Client: The target is a GGDEF domain-containing protein from Gammaproteobacteria.

Target sequence: MYNRRKFEQCLHHEWMRRQRHGRATALVMIDVDHFKRINDLFGHSTGDRVLVAFGRLVASELREVDVLARWGGEEFILLLPETGLEAAAALAERLRQRVRS

Starting binder: MALTLNRVFLVMPLDPSSPPDGSPVLERSDGRFLRIWLDGDEVVLAEYRRRGDREEFLSSRREPVRSLREVIEIARRAKRRFLEEERRERR

Predicted starting complex, target first:
Amino acid sequence: MYNRRKFEQCLHHEWMRRQRHGRATALVMIDVDHFKRINDLFGHSTGDRVLVAFGRLVASELREVDVLARWGGEEFILLLPETGLEAAAALAERLRQRVRS
Amino acid sequence: MALTLNRVFLVMPLDPSSPPDGSPVLERSDGRFLRIWLDGDEVVLAEYRRRGDREEFLSSRREPVRSLREVIEIARRAKRRFLEEERRERR
């Protein structure tokens, strides 16, 4: 998982590449539902473990070129180079199914 | 520990004729949902309502952007506003 500064460098590079090559790029915004409640009920160390587990689960579904970053407290962004709407939607649904199970 | 994901999702298509339909969207309990995509250098935000198998277009707006950072910030604001409207309407 990338820190925000490195992620912003990736965003800049992809923006420039897209302008030149016209290839699709997808961004997926992910909220982890009830994360504040988990921290409130079980403490921040439990919340941190949940985020680590979430990050590992997401990474297992990504290509090497894909980038995951934490954008805010409970918000995550996926950058998916050369990925169209259908492929991005399929990935998002797979992640949703794995989180539920 | 069970987690549910809410997501807003944006695709910058290779071909500007790419359809806005079928994307994973932020959907409210009243059947309204939001689609967000990039058309050239503008983010398009479109609101719809699901009625059974049909989608009813409600409104759209466009915001110019110069970077993917700005796309993300616009999407985040739109998501927050869309969910806050749901809370107000349920009261």
């Amino acid at each position: 998982m990338y820190n925000r500064r490195k992620f912003e460098q990736c965003l800049h590079h992809e923006w420039m590449r897209r302008q030149r090559h016209g290839r699709a790029t997808a961004l997926v915004m992910i909220d982890v539902d009830h994360f504040k409640r988990i921290n409130d009920l079980f403490g921040h160390s439990t919340g941190d473990r949940v985020l680590v587990a979430f990050g590992r689960l997401v990474a297992s579904e990504l290509r090497e070129v894909d980038v995951l970053a934490r954008w805010g407290g409970e918000e995550f962004i996926l950058l998916l180079p050369e990925t169209g709407l259908e492929a991005a939607a399929a990935l998002a649904e797979r992640l949703r199914q794995r989180v539920r199970s | 520990m069970a987690l549910t994901l809410n997501r807003v999702f944006l695709v910058m298509p290779l071909d500007p004729s790419s359809p806005p339909d079928g994307s994973p969207v932020l959907e409210r309990s009243d059947g309204r949902f939001l689609r967000i995509w990039l058309d050239g250098d503008e983010v398009v935000l479109a609101e719809y309502r699901r009625r059974g198998d049909r989608e009813e277009f409600l409104s759209s707006r466009r915001e110019p952007v110069r970077s993917l950072r700005e796309v993300i910030e616009i999407a985040r604001r739109a998501k927050r506003r869309f969910l806050e409207e749901e809370r107000r309407e349920r009261r």

Consultant: Every structure and binding outcome here is computed rather than measured.

Client: What does p.Phe9Trp + p.Leu10Ile + p.Ala75Glu do to the binder?

Consultant: Binder Phe9 grazes target Leu27 and Val28, Leu10 pairs backbones with target Leu27, and Ala75 brushes target Met29. The variant ranks far lower, with no reliable pose. Charge beside the nonpolar methionine may hurt, but no substitution is isolated. Only higher-ranking variants replace the parent sequence.

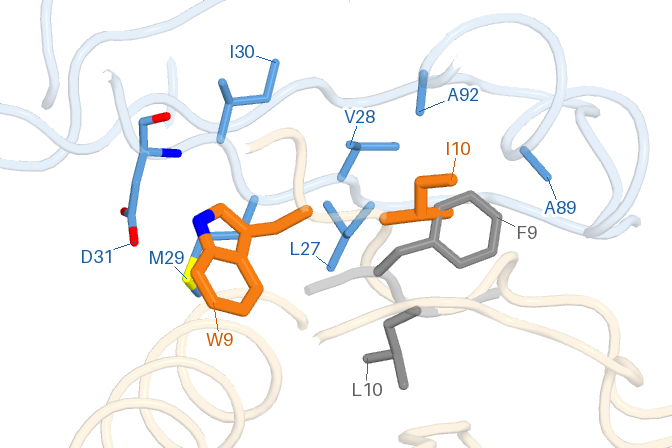
Binder p.Leu10Ile + p.Phe9Trp (old gray, new orange) with target Leu27, Val28 and Met29 (blue). In every panel, a dashed line is a polar contact in that particular model; only those that persist from model to model count as bonds in the text.

Client: And p.Ala2Glu + p.Phe9Arg + p.Pro13Leu?

Consultant: Binder Ala2 has no stable partner, Phe9 grazes the target strand, and Pro13 skims target Ala24. The ranking holds level. Arg9 and Leu13 pair backbones with target Met29 and Thr25, perhaps offset by binder Leu38 leaving target Trp15.

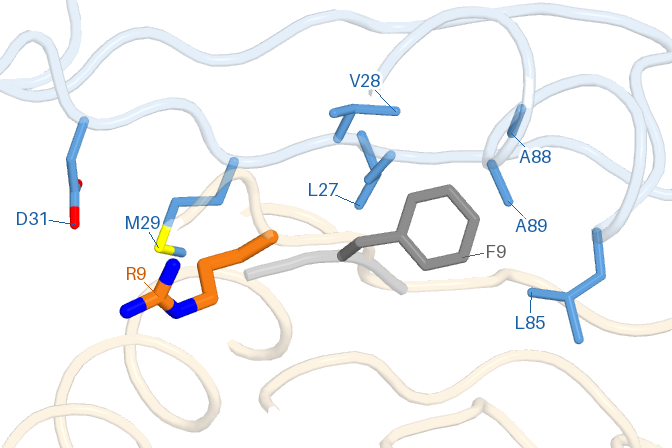
Binder p.Phe9Arg with target Leu27, Val28 and Met29.

Client: What about p.Thr4Gln + p.Arg7Ile + p.Ile72Pro?

Consultant: Binder Thr4 pairs with target Asp33, Arg7 salt-bridges target Glu93, and Ile72 rests against target Leu11, Leu27, Trp71 and Ile77. This trial underperforms heavily in silico and yields no dependable pose. Proline plausibly disrupts the binder's helix, though the loop substitutions may contribute.

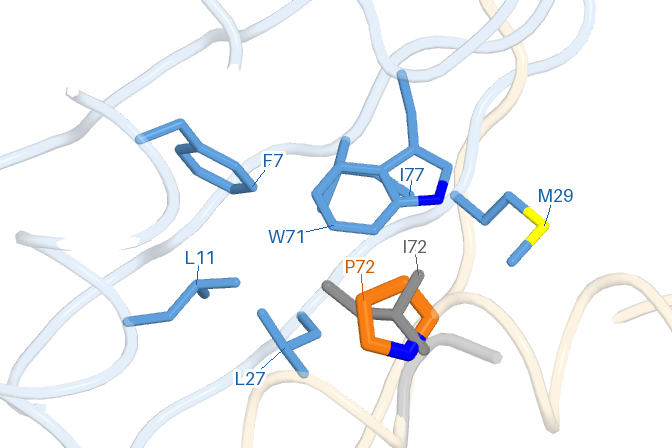
Binder p.Ile72Pro with target Leu11, Trp71 and Ile77.

Client: How does p.Arg76Tyr fare?

Consultant: Arg76, on the binder's helix, contacts target Met29 and Trp71 and salt-bridges Glu75. The rank is essentially unchanged. Tyrosine lies against all three plus target Ile77, so packing may compensate for the lost charge pair.

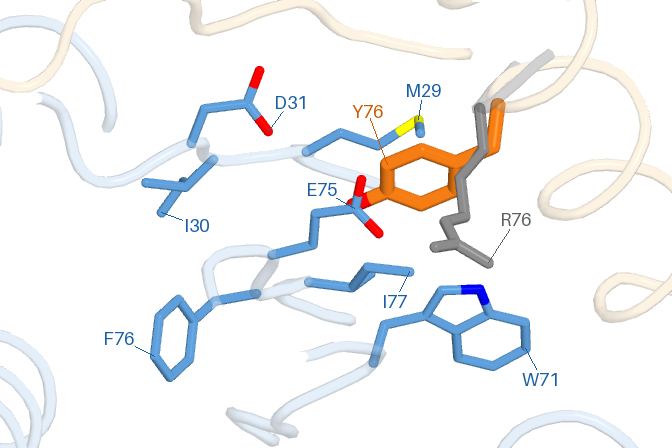
Binder p.Arg76Tyr with target Met29, Trp71 and Glu75.

Client: And p.Leu68Val + p.Arg69Ser + p.Ile72Thr?

Consultant: Along that helix, Leu68 contacts target Leu11, Glu14 and Trp15, Arg69 engages target Glu8 and Trp71, and Ile72 covers the neighboring hydrophobic patch. The design ranks far lower and cannot be placed reliably. Together, the smaller or more polar replacements probably remove too much packing.

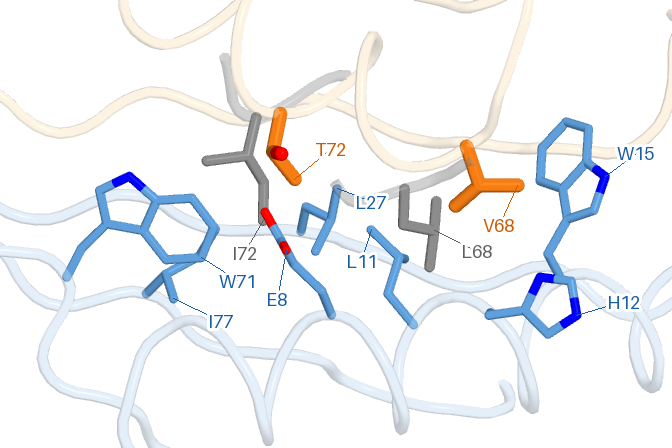
Binder p.Ile72Thr + p.Leu68Val with target Leu11, Trp15 and Trp71.

Client: What happens with p.Ala75Met?

Consultant: The binder's helical Ala75 only just reaches target Met29. Methionine ranks about the same. It settles against target Leu27 and Met29, suggesting room for nonpolar bulk but little need for it.

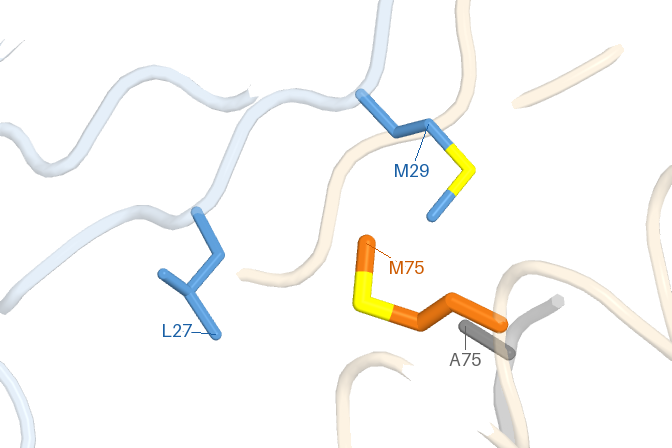
Binder p.Ala75Met with target Leu27 and Met29.

Client: And p.Met12Ile?

Consultant: Met12, on the binder's first strand, grazes target Ala24 and Thr25. Isoleucine outperforms it in silico and enters the parent sequence. Ile12 now pairs backbones with target Leu27, moving binder Leu10 to target Met29, a two-residue slide. Binder Phe9 gains target Ile30 and Leu95, while Thr4 releases target Asp33. Beta-branched residues suit strands, which may favor this alignment.

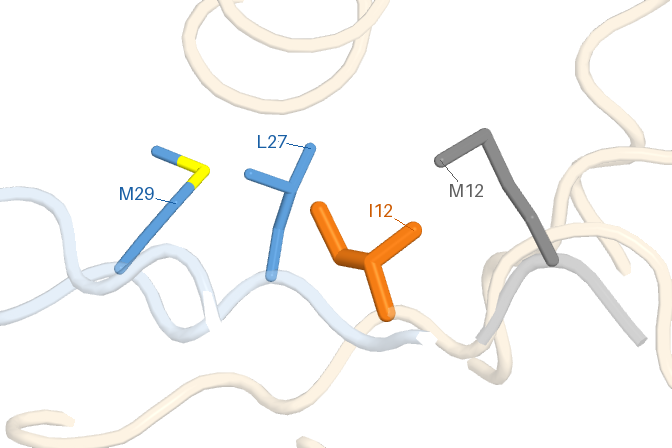
Binder p.Met12Ile with target Leu27 and Met29.

Client: What about p.Ser23Thr?

Consultant: Ser23, in a binder loop, leans on target Leu85. The result is roughly a tie. Threonine keeps that contact, its extra methyl apparently adding little.

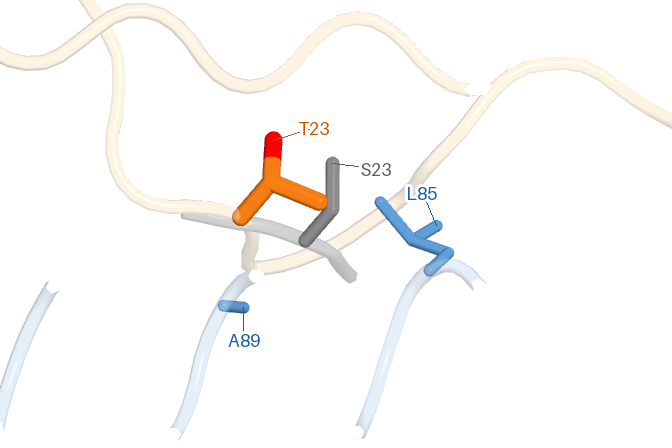
Binder p.Ser23Thr with target Leu85 and Ala89.

Client: And p.Thr4Asn?

Consultant: Binder Thr4 now merely brushes target His34. The ranking hardly moves. Asparagine skims target His34 and Arg100, probably too lightly to matter.

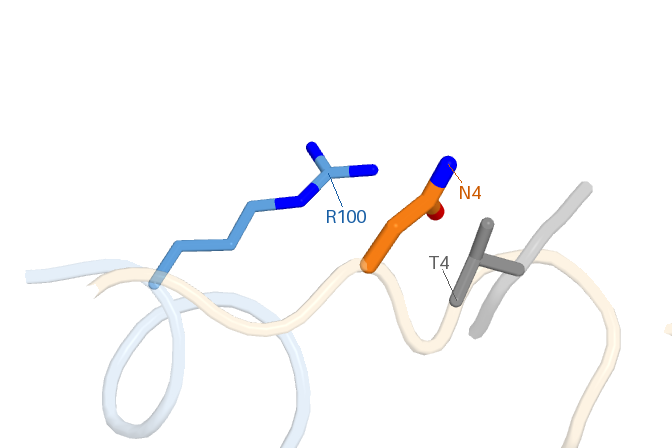
Binder p.Thr4Asn with target Arg100.

Client: How does p.Gly40Arg + p.Ser67Lys + p.Leu68Arg do?

Consultant: Binder Gly40's backbone hydrogen-bonds to target Arg18, Ser67 grazes target Trp15, and Leu68 contacts target Leu11, Glu14 and Trp15. The combination ranks lower. Arg68 trades target Glu14 for His12, Arg40 and Lys67 lack stable partners, and binder Leu38 and Asp41 lose target Arg18. The added positive charge may repel that arginine.

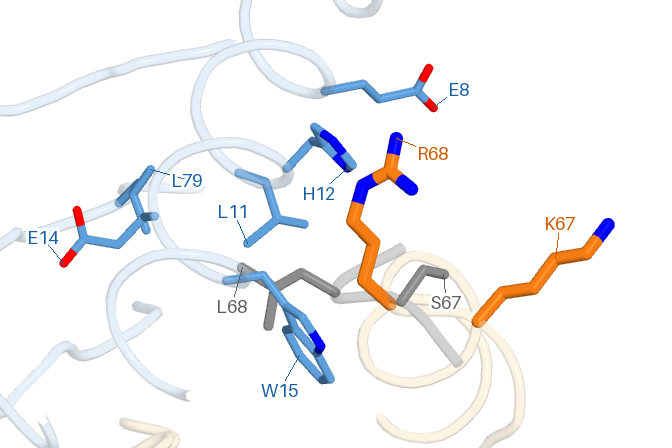
Binder p.Leu68Arg + p.Ser67Lys with target Leu11, His12 and Trp15.

Client: And p.Val11Phe + p.Ile12Met + p.Ser23Leu?

Consultant: Binder Val11 contacts target Leu85 and Ala88, Ile12 pairs with target Leu27, and Ser23 touches target Leu85. This set underperforms in silico. The pose shifts: Phe11 takes over the backbone pairing, Met12 joins Leu23 at target Leu85, and binder Phe9 loses target Val28, Ile30 and Ala92. The altered strand alignment is a plausible cause.

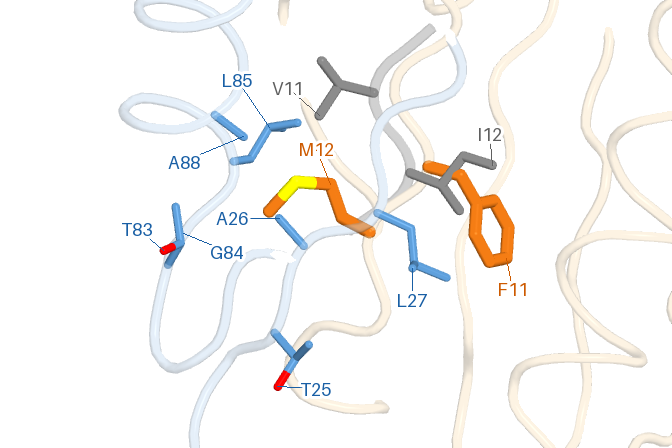
Binder p.Ile12Met + p.Val11Phe with target Ala26, Leu27 and Leu85.

Client: What does p.Val8Asn do?

Consultant: Val8, just before the binder's strand, pairs backbones with target Asp31 and touches target His34. Asparagine ranks higher and is carried forward. It keeps both contacts and adds a side-chain hydrogen bond to the Asp31 backbone, probably securing the end of the pairing.

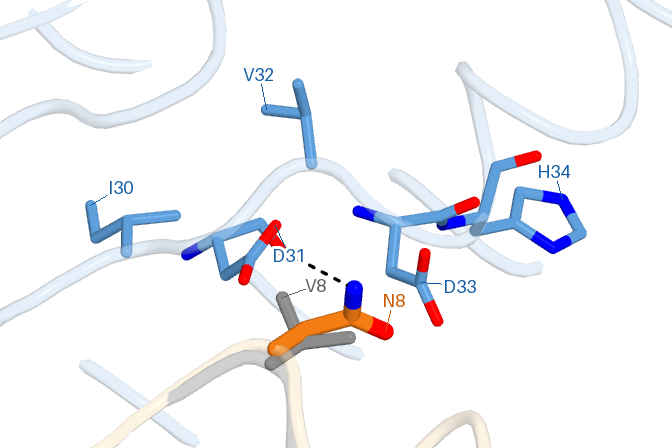
Binder p.Val8Asn with target Asp31 and His34.

Client: And p.Lys79Ala?

Consultant: Lys79, on the binder's helix, salt-bridges target Asp31. In silico, alanine underperforms. It makes no lasting contact, suggesting that a long, positive side chain matters beside this acidic spot.

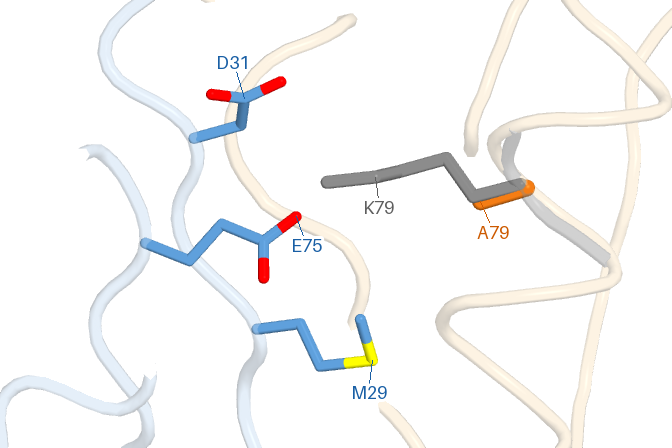
Binder p.Lys79Ala with target Met29, Asp31 and Glu75.

Client: What about p.Leu5Lys + p.Asp41Glu + p.Glu73Tyr?

Consultant: Binder Leu5 touches target His34, Asp41 contacts target Trp15 and salt-bridges Arg18, and Glu73 hydrogen-bonds to target Trp71. The variant ranks higher and becomes the parent sequence. The longer Glu41 keeps target Trp15 and exchanges Arg18 for a hydrogen bond to Gln19, while Tyr73 has no regular partner. Lys5 grazes target Arg96, which gains contact with binder Asn6 and a bond to Thr4's backbone. Either loop could be responsible.

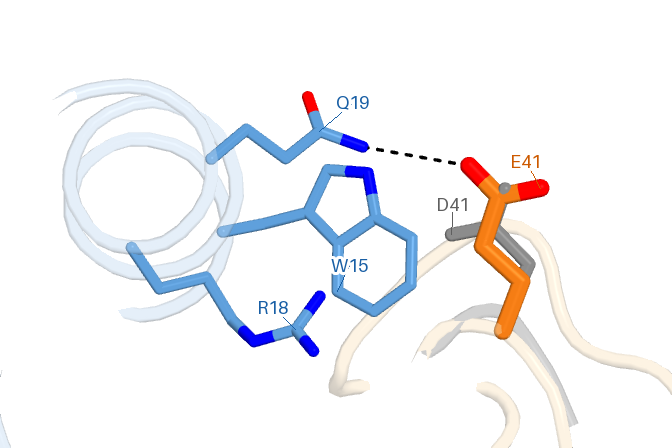
Binder p.Asp41Glu with target Trp15, Arg18 and Gln19.

Client: And p.Ser67Thr?

Consultant: Ser67, just ahead of the binder's helix, brushes target Trp15. Threonine ranks lower. That light touch persists, and although distant binder Thr4 loses target Arg96, the local contacts offer no explanation.

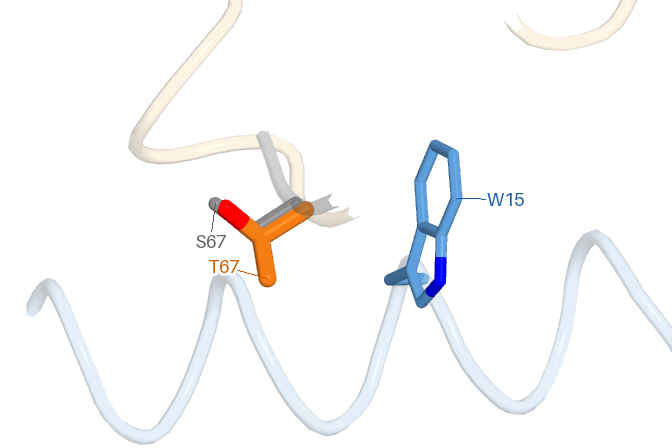
Binder p.Ser67Thr with target Trp15.

Client: How about p.Arg69Asp + p.Ile72Met + p.Arg76Leu?

Consultant: Binder Arg69 and Arg76 salt-bridge target Glu8 and Glu75, while Ile72 sits against target Leu11, Trp71 and Ile77. The trial underperforms in silico. Met72 adds target Phe7 and Leu76 contacts target Met29, Trp71 and Ile77, but both bridges vanish and Asp69 lies near target Glu8. Since tyrosine is tolerated at binder position 76 in an earlier trial, repulsion at 69 is a reasonable suspect.

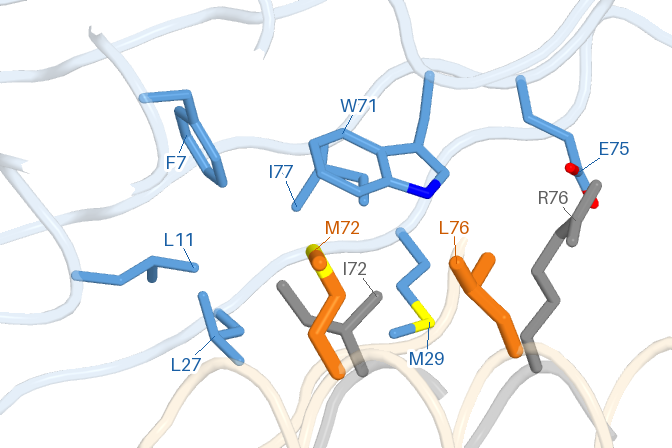
Binder p.Ile72Met + p.Arg76Leu with target Phe7, Met29 and Trp71.

Client: And p.Ile12Trp + p.Asp21Ile + p.Arg66Ile?

Consultant: Binder Ile12 pairs with and rests against target Leu27, Asp21 skims target Leu85, and Arg66's backbone bonds to target Trp15. The result ranks far lower. Those contacts survive and Trp12 adds target Met29, but binder Asn8 loses its extra bond to target Asp31, and Thr4 its bond to target Arg96. Tryptophan's bulk may strain the pairing, though its effect is not isolated.

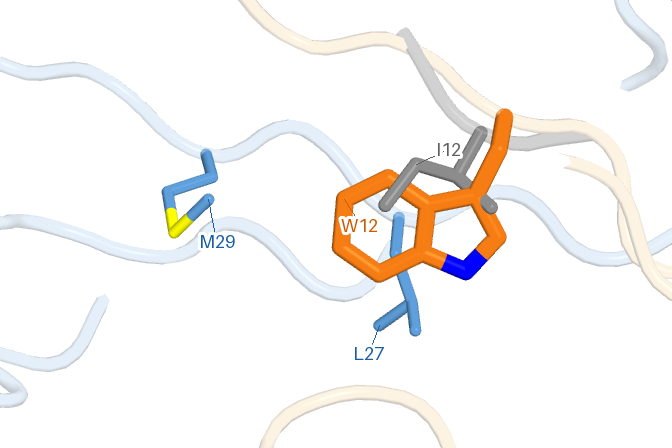
Binder p.Ile12Trp with target Leu27 and Met29.

Client: What does p.Ile72Thr do alone?

Consultant: Binder Ile72 spans target Leu11, Trp71 and Ile77. Threonine underperforms it in silico. It retains the latter two but misses Leu11, and is probably too short and polar for this patch.

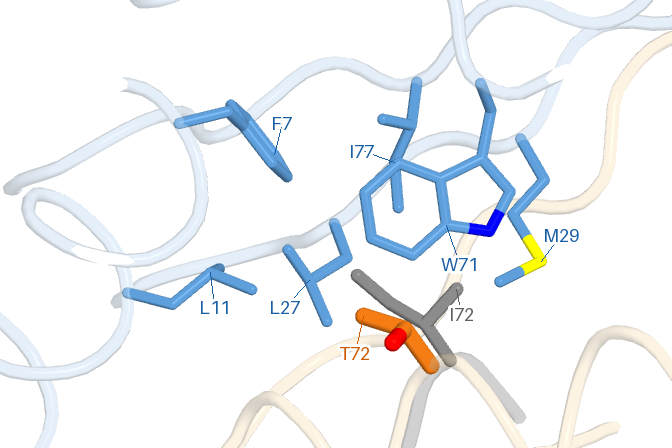
Binder p.Ile72Thr with target Leu11, Trp71 and Ile77.

Client: Which design is best overall?

Consultant: The one carrying p.Leu5Lys + p.Val8Asn + p.Met12Ile + p.Asp41Glu + p.Glu73Tyr. It ranks far higher than the start, and its interface is predicted with confidence.

Final binder: MALTKNRNFLVIPLDPSSPPDGSPVLERSDGRFLRIWLDGEEVVLAEYRRRGDREEFLSSRREPVRSLREVIYIARRAKRRFLEEERRERR

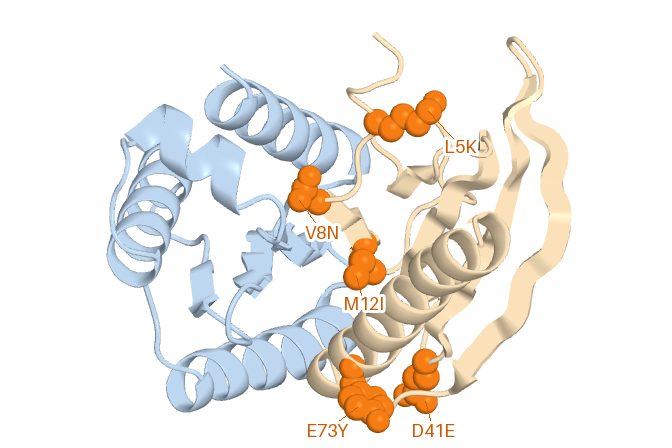
The final complex, with the target pale blue, the binder pale orange and substituted side chains as orange spheres.

Client: What does this target want from a binder?

Consultant: The predictions favor a strand that pairs binder Asn8, Leu10, Ile12 and Leu14 with the backbone of target Asp31, Met29, Leu27 and Thr25. They prefer a hydrogen-bonding side chain at 8 and beta-branched isoleucine at 12, with the binder's aromatic Phe9 against target Ile30 and Leu95.

On the binder's helix, they favor hydrophobic Leu68 and Ile72 over target Leu11, Trp15, Trp71 and Ile77, with positive Lys79 facing target Asp31 and Glu75 and, less certainly, Arg69 facing target Glu8. Binder positions 75 and 76 tolerate methionine and tyrosine respectively.

They disfavor threonine at binder position 67 or 72 and alanine at 79. Judging only from combined substitutions, also avoid proline in the helix, tryptophan at 12, acidic residues at 69 or 75, and added positive charge near target Arg18.